# Minibinder variants against ribosome-binding factor A

The target was ribosome-binding factor A from unclassified Elusimicrobiota.

Target sequence: MLPYKRSERIRKLLQEEISKILRDIKDPKLGFVTVTEVKISDDLSVSRVFYSVLGDEKERSDTGKVLSKATGYIRHCLSCSLELRKVPDIEFIYDDTAERAVRIYSLLDGIKDEEKTSRK

Starting binder: HEEEEEEESEEELREKAREMVRAYRRFRRAKSLEEKVEALQQFHLVFVQALRVVEEENLPEAVRHFLLYEEQMVEMAREARRARRAAAQ

This is the structural model for those sequences.
């Protein structure tokens, strides 16, 4: 197996380990969160962790607040489990793929109604 | 050929659908809380991935399916959270 790119292997490890850490957080305000993607800077100093939440807007908002407060705890857990020379800063970013898809659908549906009216 | 490009896109979406079905079945069959949570997270992840690869012309249908199953997915997630909290106490 070729170690083609160290950042790719580390990125995958981060996604797996952060997912495990999130499952162990006991805060009742933490919703059902799924890590959907991890992007890491070339110098390994910053990791952007994309996540999605199953639930309503309140569950999404509460989850975002818990993750923001838990960033230091998560970095500490990573330093213990991964033995990295330098643990990246963690930034949680909400993955709005599903919301964007729904919004595009609504716009397209509105255009279809206008076309029907124009045709009579 | 354009058929080959359409077949590749269609096949990628079908593979995502198969992954979702496998994760859903694992969720239903799982006996431990840990397995249920892992299966639901896999289902959720693959669903988001599927939405990213849907062709623009198929986007309305994909969104319609999402809205159709959203309530069920949310209920599954809330059930998993309730079970997780009960086990933690």
């Amino acid at each position: 197996m070729l170690p083609y790119k160290r950042s790719e292997r580390i990125r995958k490890l981060l996604q797996e380990e952060i997912s495990k850490i999130l499952r162990d957080i006991k805060d009742p305000k933490l919703g059902f969160v799924t890590v959907t993607e991890v992007k890491i800077s070339d110098d390994l100093s910053v990791s952007r962790v994309f996540y999605s939440v199953l639930g309503d807007e309140k569950e999404r908002s509460d989850t975002g607040k818990v993750l923001s407060k838990a960033t230091g705890y998560i970095r500490h857990c990573l330093s213990c489990s991964l033995e990295l020379r330098k643990v990246p800063d963690i930034e949680f970013i909400y993955d709005d793929t599903a919301e964007r898809a729904v919004r595009i659908y609504s716009l397209l549906d509105g255009i279809k109604d206008e076309e029907k009216t124009s045709r009579k | 050929h354009e058929e080959e490009e359409e077949e590749e896109s269609e096949e990628e979406l079908r593979e995502k659908a198969r992954e979702m079905v496998r994760a859903y079945r694992r969720f239903r069959r799982a006996k431990s809380l840990e397995e249920k949570v892992e299966a639901l997270q896999q289902f959720h992840l693959v669903f988001v991935q599927a939405l990213r690869v849907v062709e623009e012309e198929n986007l309305p249908e994909a969104v319609r399916h999402f809205l159709l199953y959203e309530e069920q997915m949310v209920e599954m997630a809330r059930e998993a959270r309730r079970a997780r909290r009960a086990a933690a106490q």

All structures and effects on binding described here were computed, not measured.

## Binder helix 2 and the target's strands

Step 1 introduced L40W/Q41I. Binder L40 had packed against target F32 and L54, while binder Q41 touched F32 and hydrogen-bonded to R23 and the V33 backbone. Predicted affinity decreased, and no reliable pose was found. Isoleucine cannot make those hydrogen bonds, and tryptophan may have been too bulky.

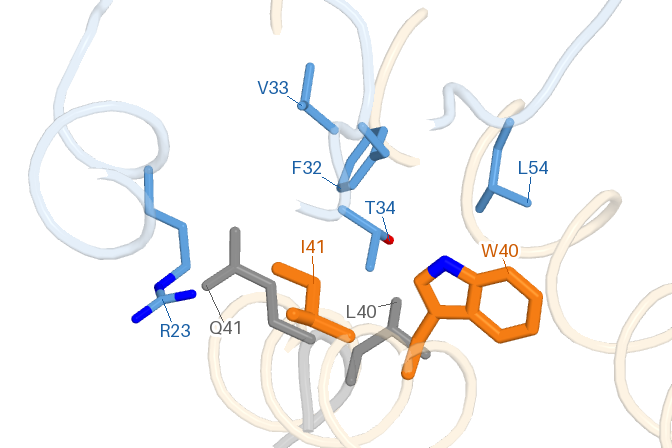
Q41I/L40W near target R23, F32, V33, T34 and L54, with old side chains gray, new ones orange and target residues blue. Each close-up shows one of several predicted models, with close polar atoms joined by dashes; the discussion ignores those that don't recur across predictions.

Step 2 tested E38A/H44P on the starting binder. E38 had rested against target R23, and H44 had contacted target T34, S52, V53 and L54, hydrogen-bonding to T34 and S52. The calculation disfavored the pair and could not place the binder with confidence. Proline probably distorted helix 2, besides removing the histidine ring.

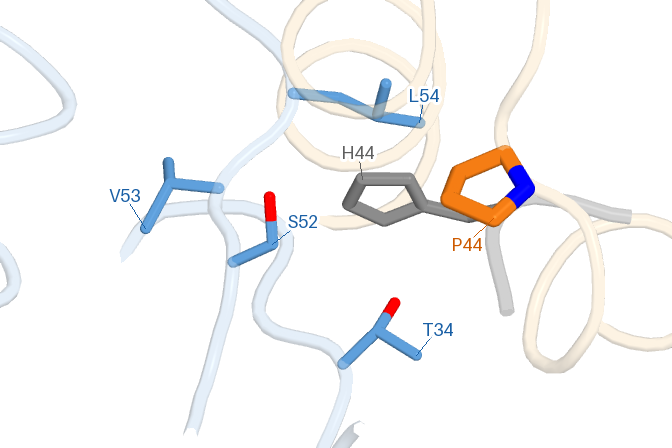
H44P, overlaid on the earlier pose, with target T34, S52, V53 and L54.

Step 3 combined E38D/L40Y/L51F/A77F. Binder E38 had touched target R23, L51 had touched A98, and L40 and A77 shared the F32/L54 patch. Predicted affinity fell, leaving the pose uncertain. The new aromatic rings may have crowded the interface, particularly where positions 40 and 77 faced the same patch.

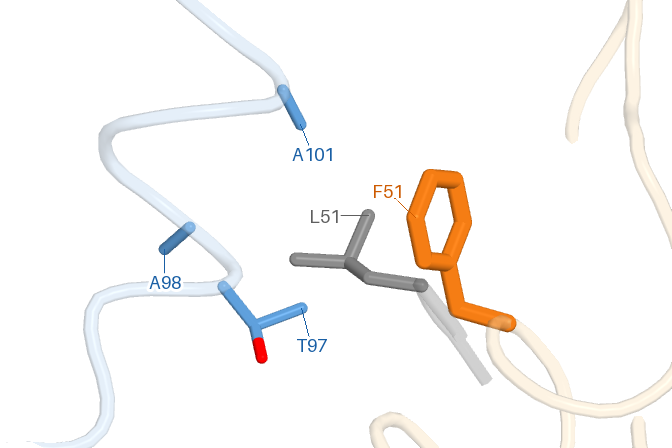
L51F, overlaid on the earlier pose, with target T97, A98 and A101.

In step 4, H44L/R84V replaced the histidine on the target's strands and an arginine hydrogen-bonded to the target R23 backbone. Predicted affinity was essentially unchanged, so the starting binder was retained. L44 packed against the same residues without hydrogen bonds, and V84 made no lasting contact. Binder Q41 lost its hydrogen bond to R23, while binder E55 gained a salt bridge to target R100. Filling the space at position 44 may matter more than hydrogen bonding there.

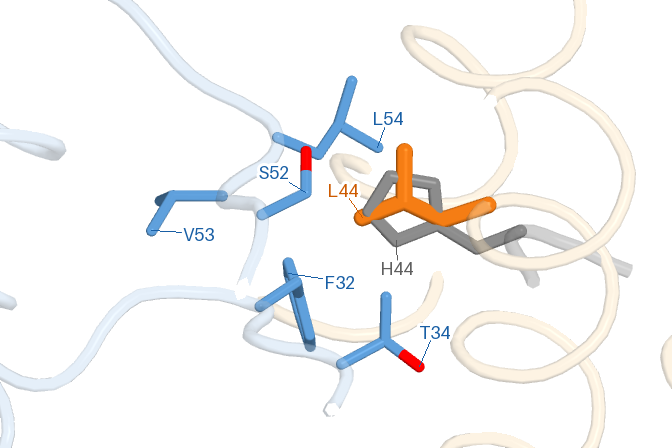
H44L with target F32, T34, S52, V53 and L54.

## Helix 2 and the adjoining loop

Step 5 made V37S/N58G. Binder V37 had packed against target R23 and F32, whereas N58, in the loop after helix 2, had no persistent contact. The calculation strongly favored this variant, which became the best design so far. S37 only grazed the target, G58 stayed clear of it, and binder V48, L59 and P60 lost contacts with the target's C-terminal helix. The E55 salt bridge to target R100 appeared, but it had brought no net gain in step 4. The contacts therefore did not explain the result, although glycine might have eased the turn between helices.

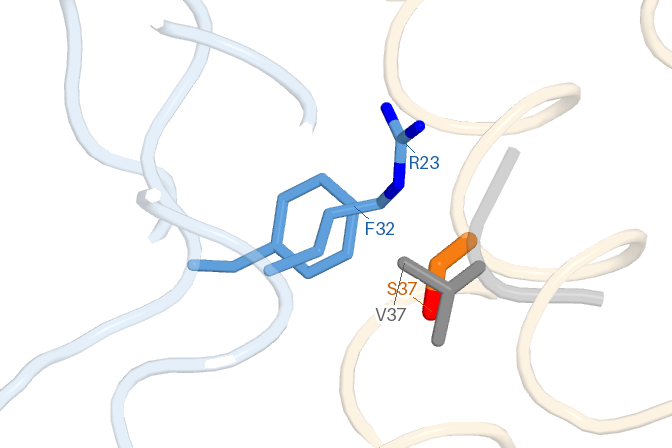
V37S with target R23 and F32.

Step 6 applied H44N/E55H to that design, altering the binder's contact with target T34, S52, V53 and L54 and its salt bridge to R100. Predicted affinity decreased sharply, and no dependable pose emerged. Asparagine offers less packing surface than histidine or leucine, and H55 lacks the negative charge that paired with R100. Either loss could have contributed.

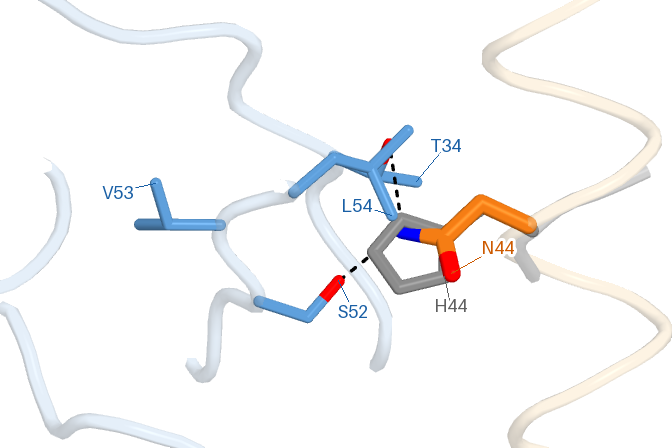
H44N with target T34, S52, V53 and L54.

Step 7 introduced L45H/E61G/R84M/R85N. Binder L45 had packed on target T36 and E61 had formed a salt bridge with target K112, while neither arginine held a steady contact in this design. The set was strongly disfavored by the calculation, with no convincing complex. Histidine may have suited T36 less well than leucine, and glycine removed a charge while possibly loosening helix 3.

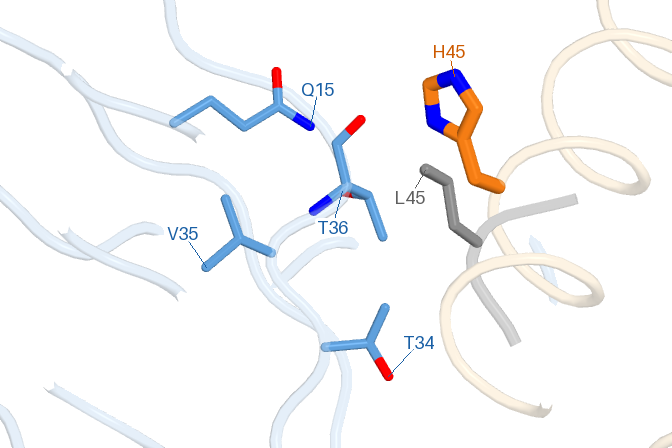
L45H with target Q15, T34, V35 and T36.

Step 8, L45N/V63E, changed the leucine on target T36 and a valine lying against the target's C-terminal helix around A101 and Y105. A large decrease in predicted affinity followed, again without a reliable pose. Both changes put polar groups at packing sites, where shedding water was probably costly.

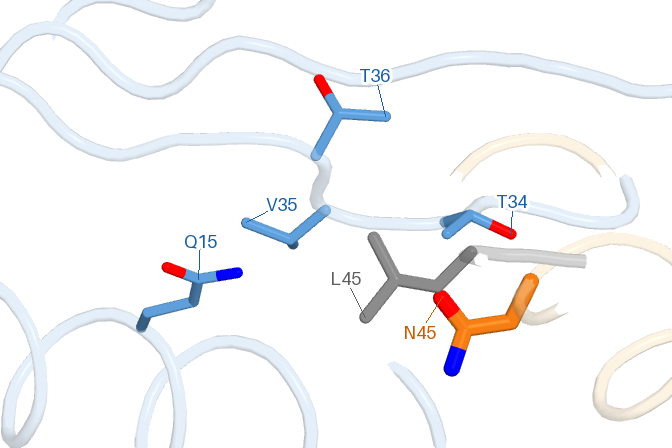
L45N with target Q15, T34, V35 and T36.

## The target's C-terminal helix and R23

Step 9 paired V21E/V48I. Binder V21, in helix 1, had no regular target contact, and V48 touched only target T36. Predicted affinity increased, and both changes were carried forward. E21 remained off the interface, while I48 kept T36 and also reached S52 and T97. Its extra methylene plausibly filled space between the target's strands and helix, although it was not tested alone.

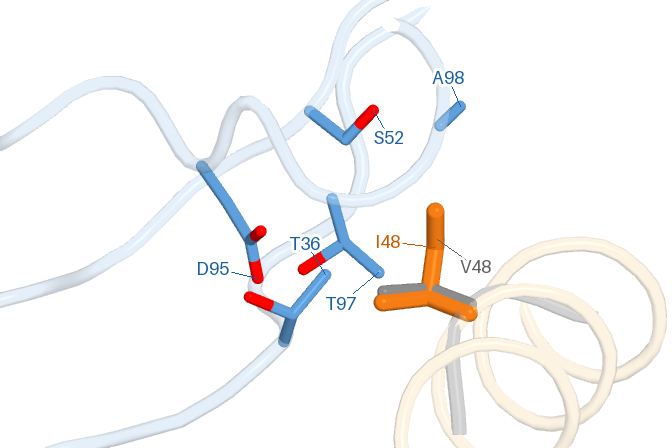
V48I with target T36, S52, D95, T97 and A98.

In step 10, L40E/L51R replaced the binder leucines on target F32/L54 and A98/A101. The calculation disfavored this by a wide margin and left the binding pose unresolved. Both target patches are nonpolar, so charged side chains probably lost their hydration without finding partners.

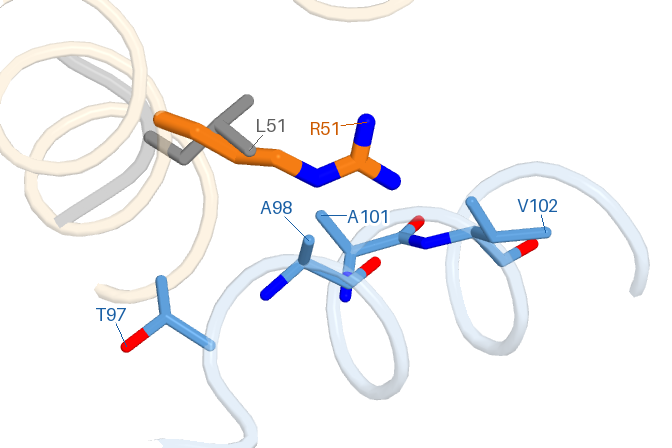
L51R, overlaid on the earlier pose, with target T97, A98, A101 and V102.

Step 11 tested E38Q/E71Q. Binder E38 had lain against target R23, and E71 had no stable contact. The calculation was indifferent, and neither change was kept. Q38 still packed on R23, which gained a salt bridge from binder E34, suggesting that position 38 did not need a negative charge.

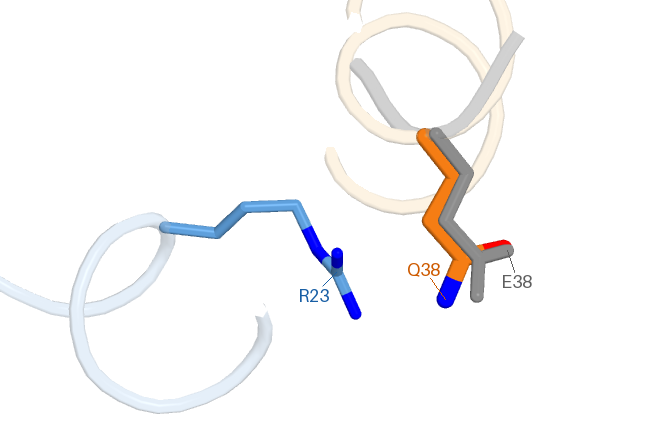
E38Q with target R23.

Step 12 combined E38K/V63L/L68S/E70Q. Binder E38 had touched target R23 and V63 had touched A101 and Y105, while L68 and E70 made no sustained contact. This combination was favored by the calculation and became the best design so far. K38 stayed against R23, L63 additionally reached I104, Q70 brushed A98 and V102, and S68 remained uninvolved. Binder L67 gained contact with target A101 and A77 with L54, and the E34–R23 salt bridge formed. Fuller packing along the target helix is a plausible reason, but no single change could be credited.

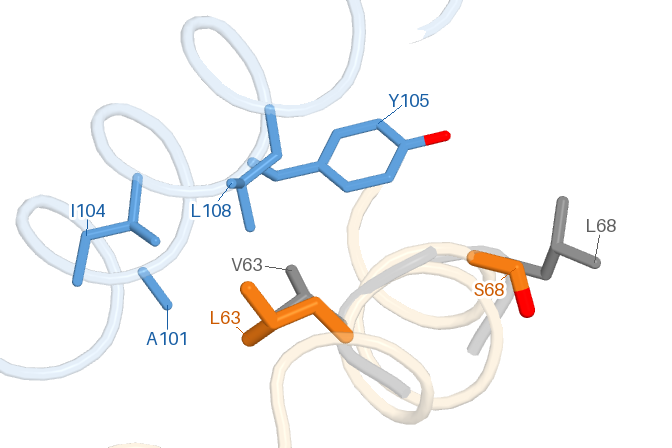
V63L/L68S with target A101, I104, Y105 and L108.

Step 13 made S37V/V74E. Binder S37 now packed on target R23, and V74 only skimmed target G55. Predicted affinity hardly moved, and the variant was set aside. V37 regained F32, while E74 made no steady contact and the E34–R23 salt bridge disappeared. Restoring valine at no net cost suggested that serine was not essential to the gain in step 5.

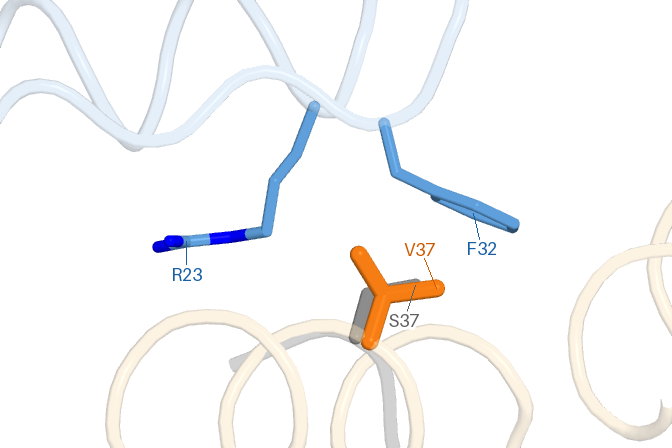
S37V with target R23 and F32.

Step 14 introduced I48Y/E55D. Binder I48 had packed against target T36, S52 and T97, and E55 had paired with target R100. Predicted affinity dropped steeply. Y48 reached further, to D95 and A98, and hydrogen-bonded to S52, but the shorter D55 lost R100 and binder H44 lost target V53. The ring may have displaced its neighbors despite its added contacts, or the missing salt bridge may have been responsible.

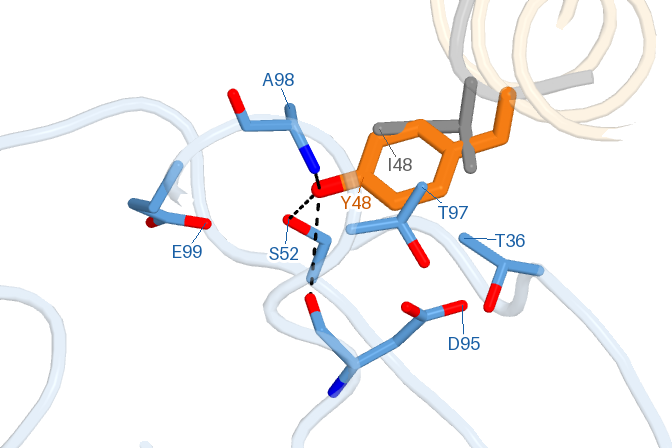
I48Y with target T36, S52, D95, T97, A98 and E99.

## Helix 1 and the interface rim

Step 15, E7R/E11R, reversed the charges of binder helix 1 residues that had no steady target contact. The calculation showed no clear preference, so the step 12 design stood. Neither arginine engaged the target, which probably explains the tolerance. The binder's E34 salt bridge to target R23 was again lost without evident cost.

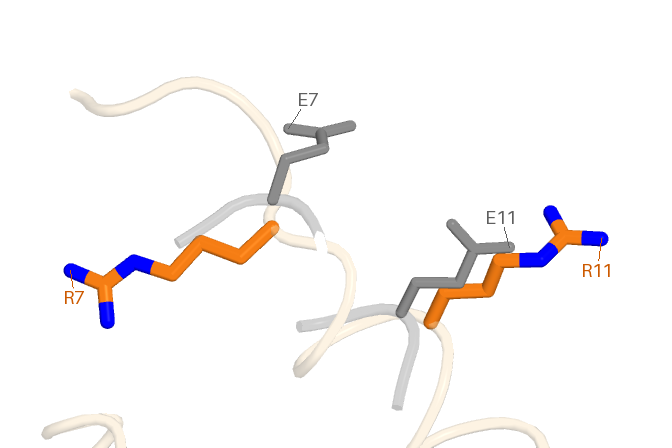
E7R/E11R, with no target residue near enough to be drawn.

Step 16 tested V54I/P60D. Binder V54 had no lasting contact, and P60, at the start of helix 3, touched target L108. Predicted affinity stayed about the same, and the changes were not adopted. I54 remained off the target and D60 still touched L108, suggesting a rim position exposed enough to accept a charge.

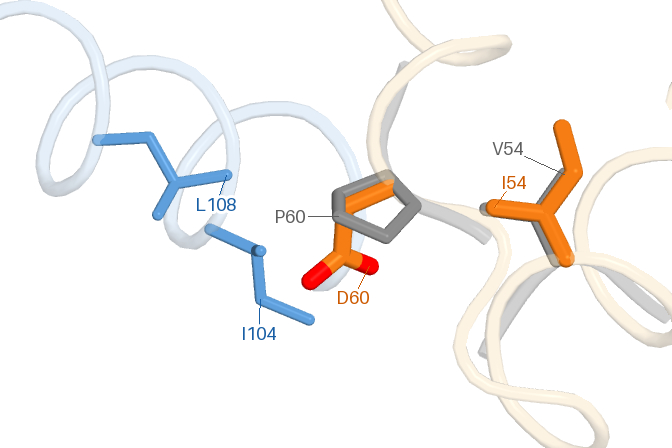
P60D/V54I with target I104 and L108.

## The overall interface

The best design overall came from step 12 and carried V21E/V37S/E38K/V48I/N58G/V63L/L68S/E70Q. Its predicted affinity was far above that of the starting binder, and its interface was modelled with confidence.

Final binder: HEEEEEEESEEELREKAREMERAYRRFRRAKSLEEKSKALQQFHLVFIQALRVVEEEGLPEALRHFLSYQEQMVEMAREARRARRAAAQ

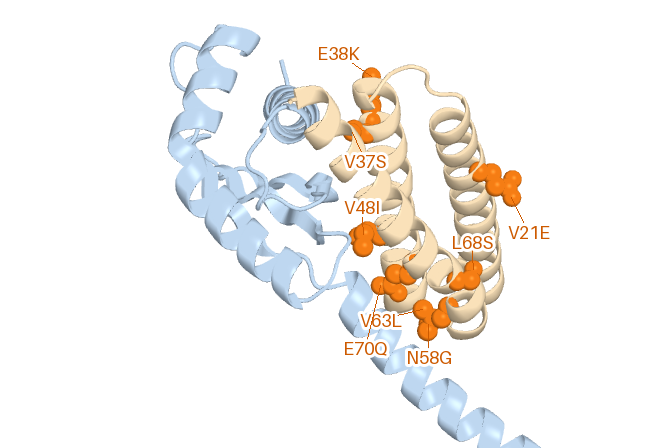
The final complex, with the target pale blue, the binder pale orange and side chains differing from the start as orange spheres.

The predictions favored moderately sized nonpolar side chains across the target's strands and C-terminal helix. These were binder L40 and the small A77 on target F32/L54, L45 and I48 around T36, L51 on A98/A101, and L63 and L67 around A101 and Y105. Binder position 44 accommodated histidine or leucine against target T34, S52, V53 and L54. The favored designs also kept polar links from binder Q41 to target R23 and the V33 backbone, R52 to E37 and D95, and E55 to R100, and they carried glycine in the loop at 58. Binder positions 37, 38 and 60 and the tested helix 1 sites appeared permissive.

The calculations argued against large aromatics at binder positions 40, 48, 51 and 77, charges at 40, 51 and 63, polar replacements at 45, proline or asparagine at 44, and replacing Q41 or E55. Because every change was made alongside others, these preferences for individual positions remain inferences.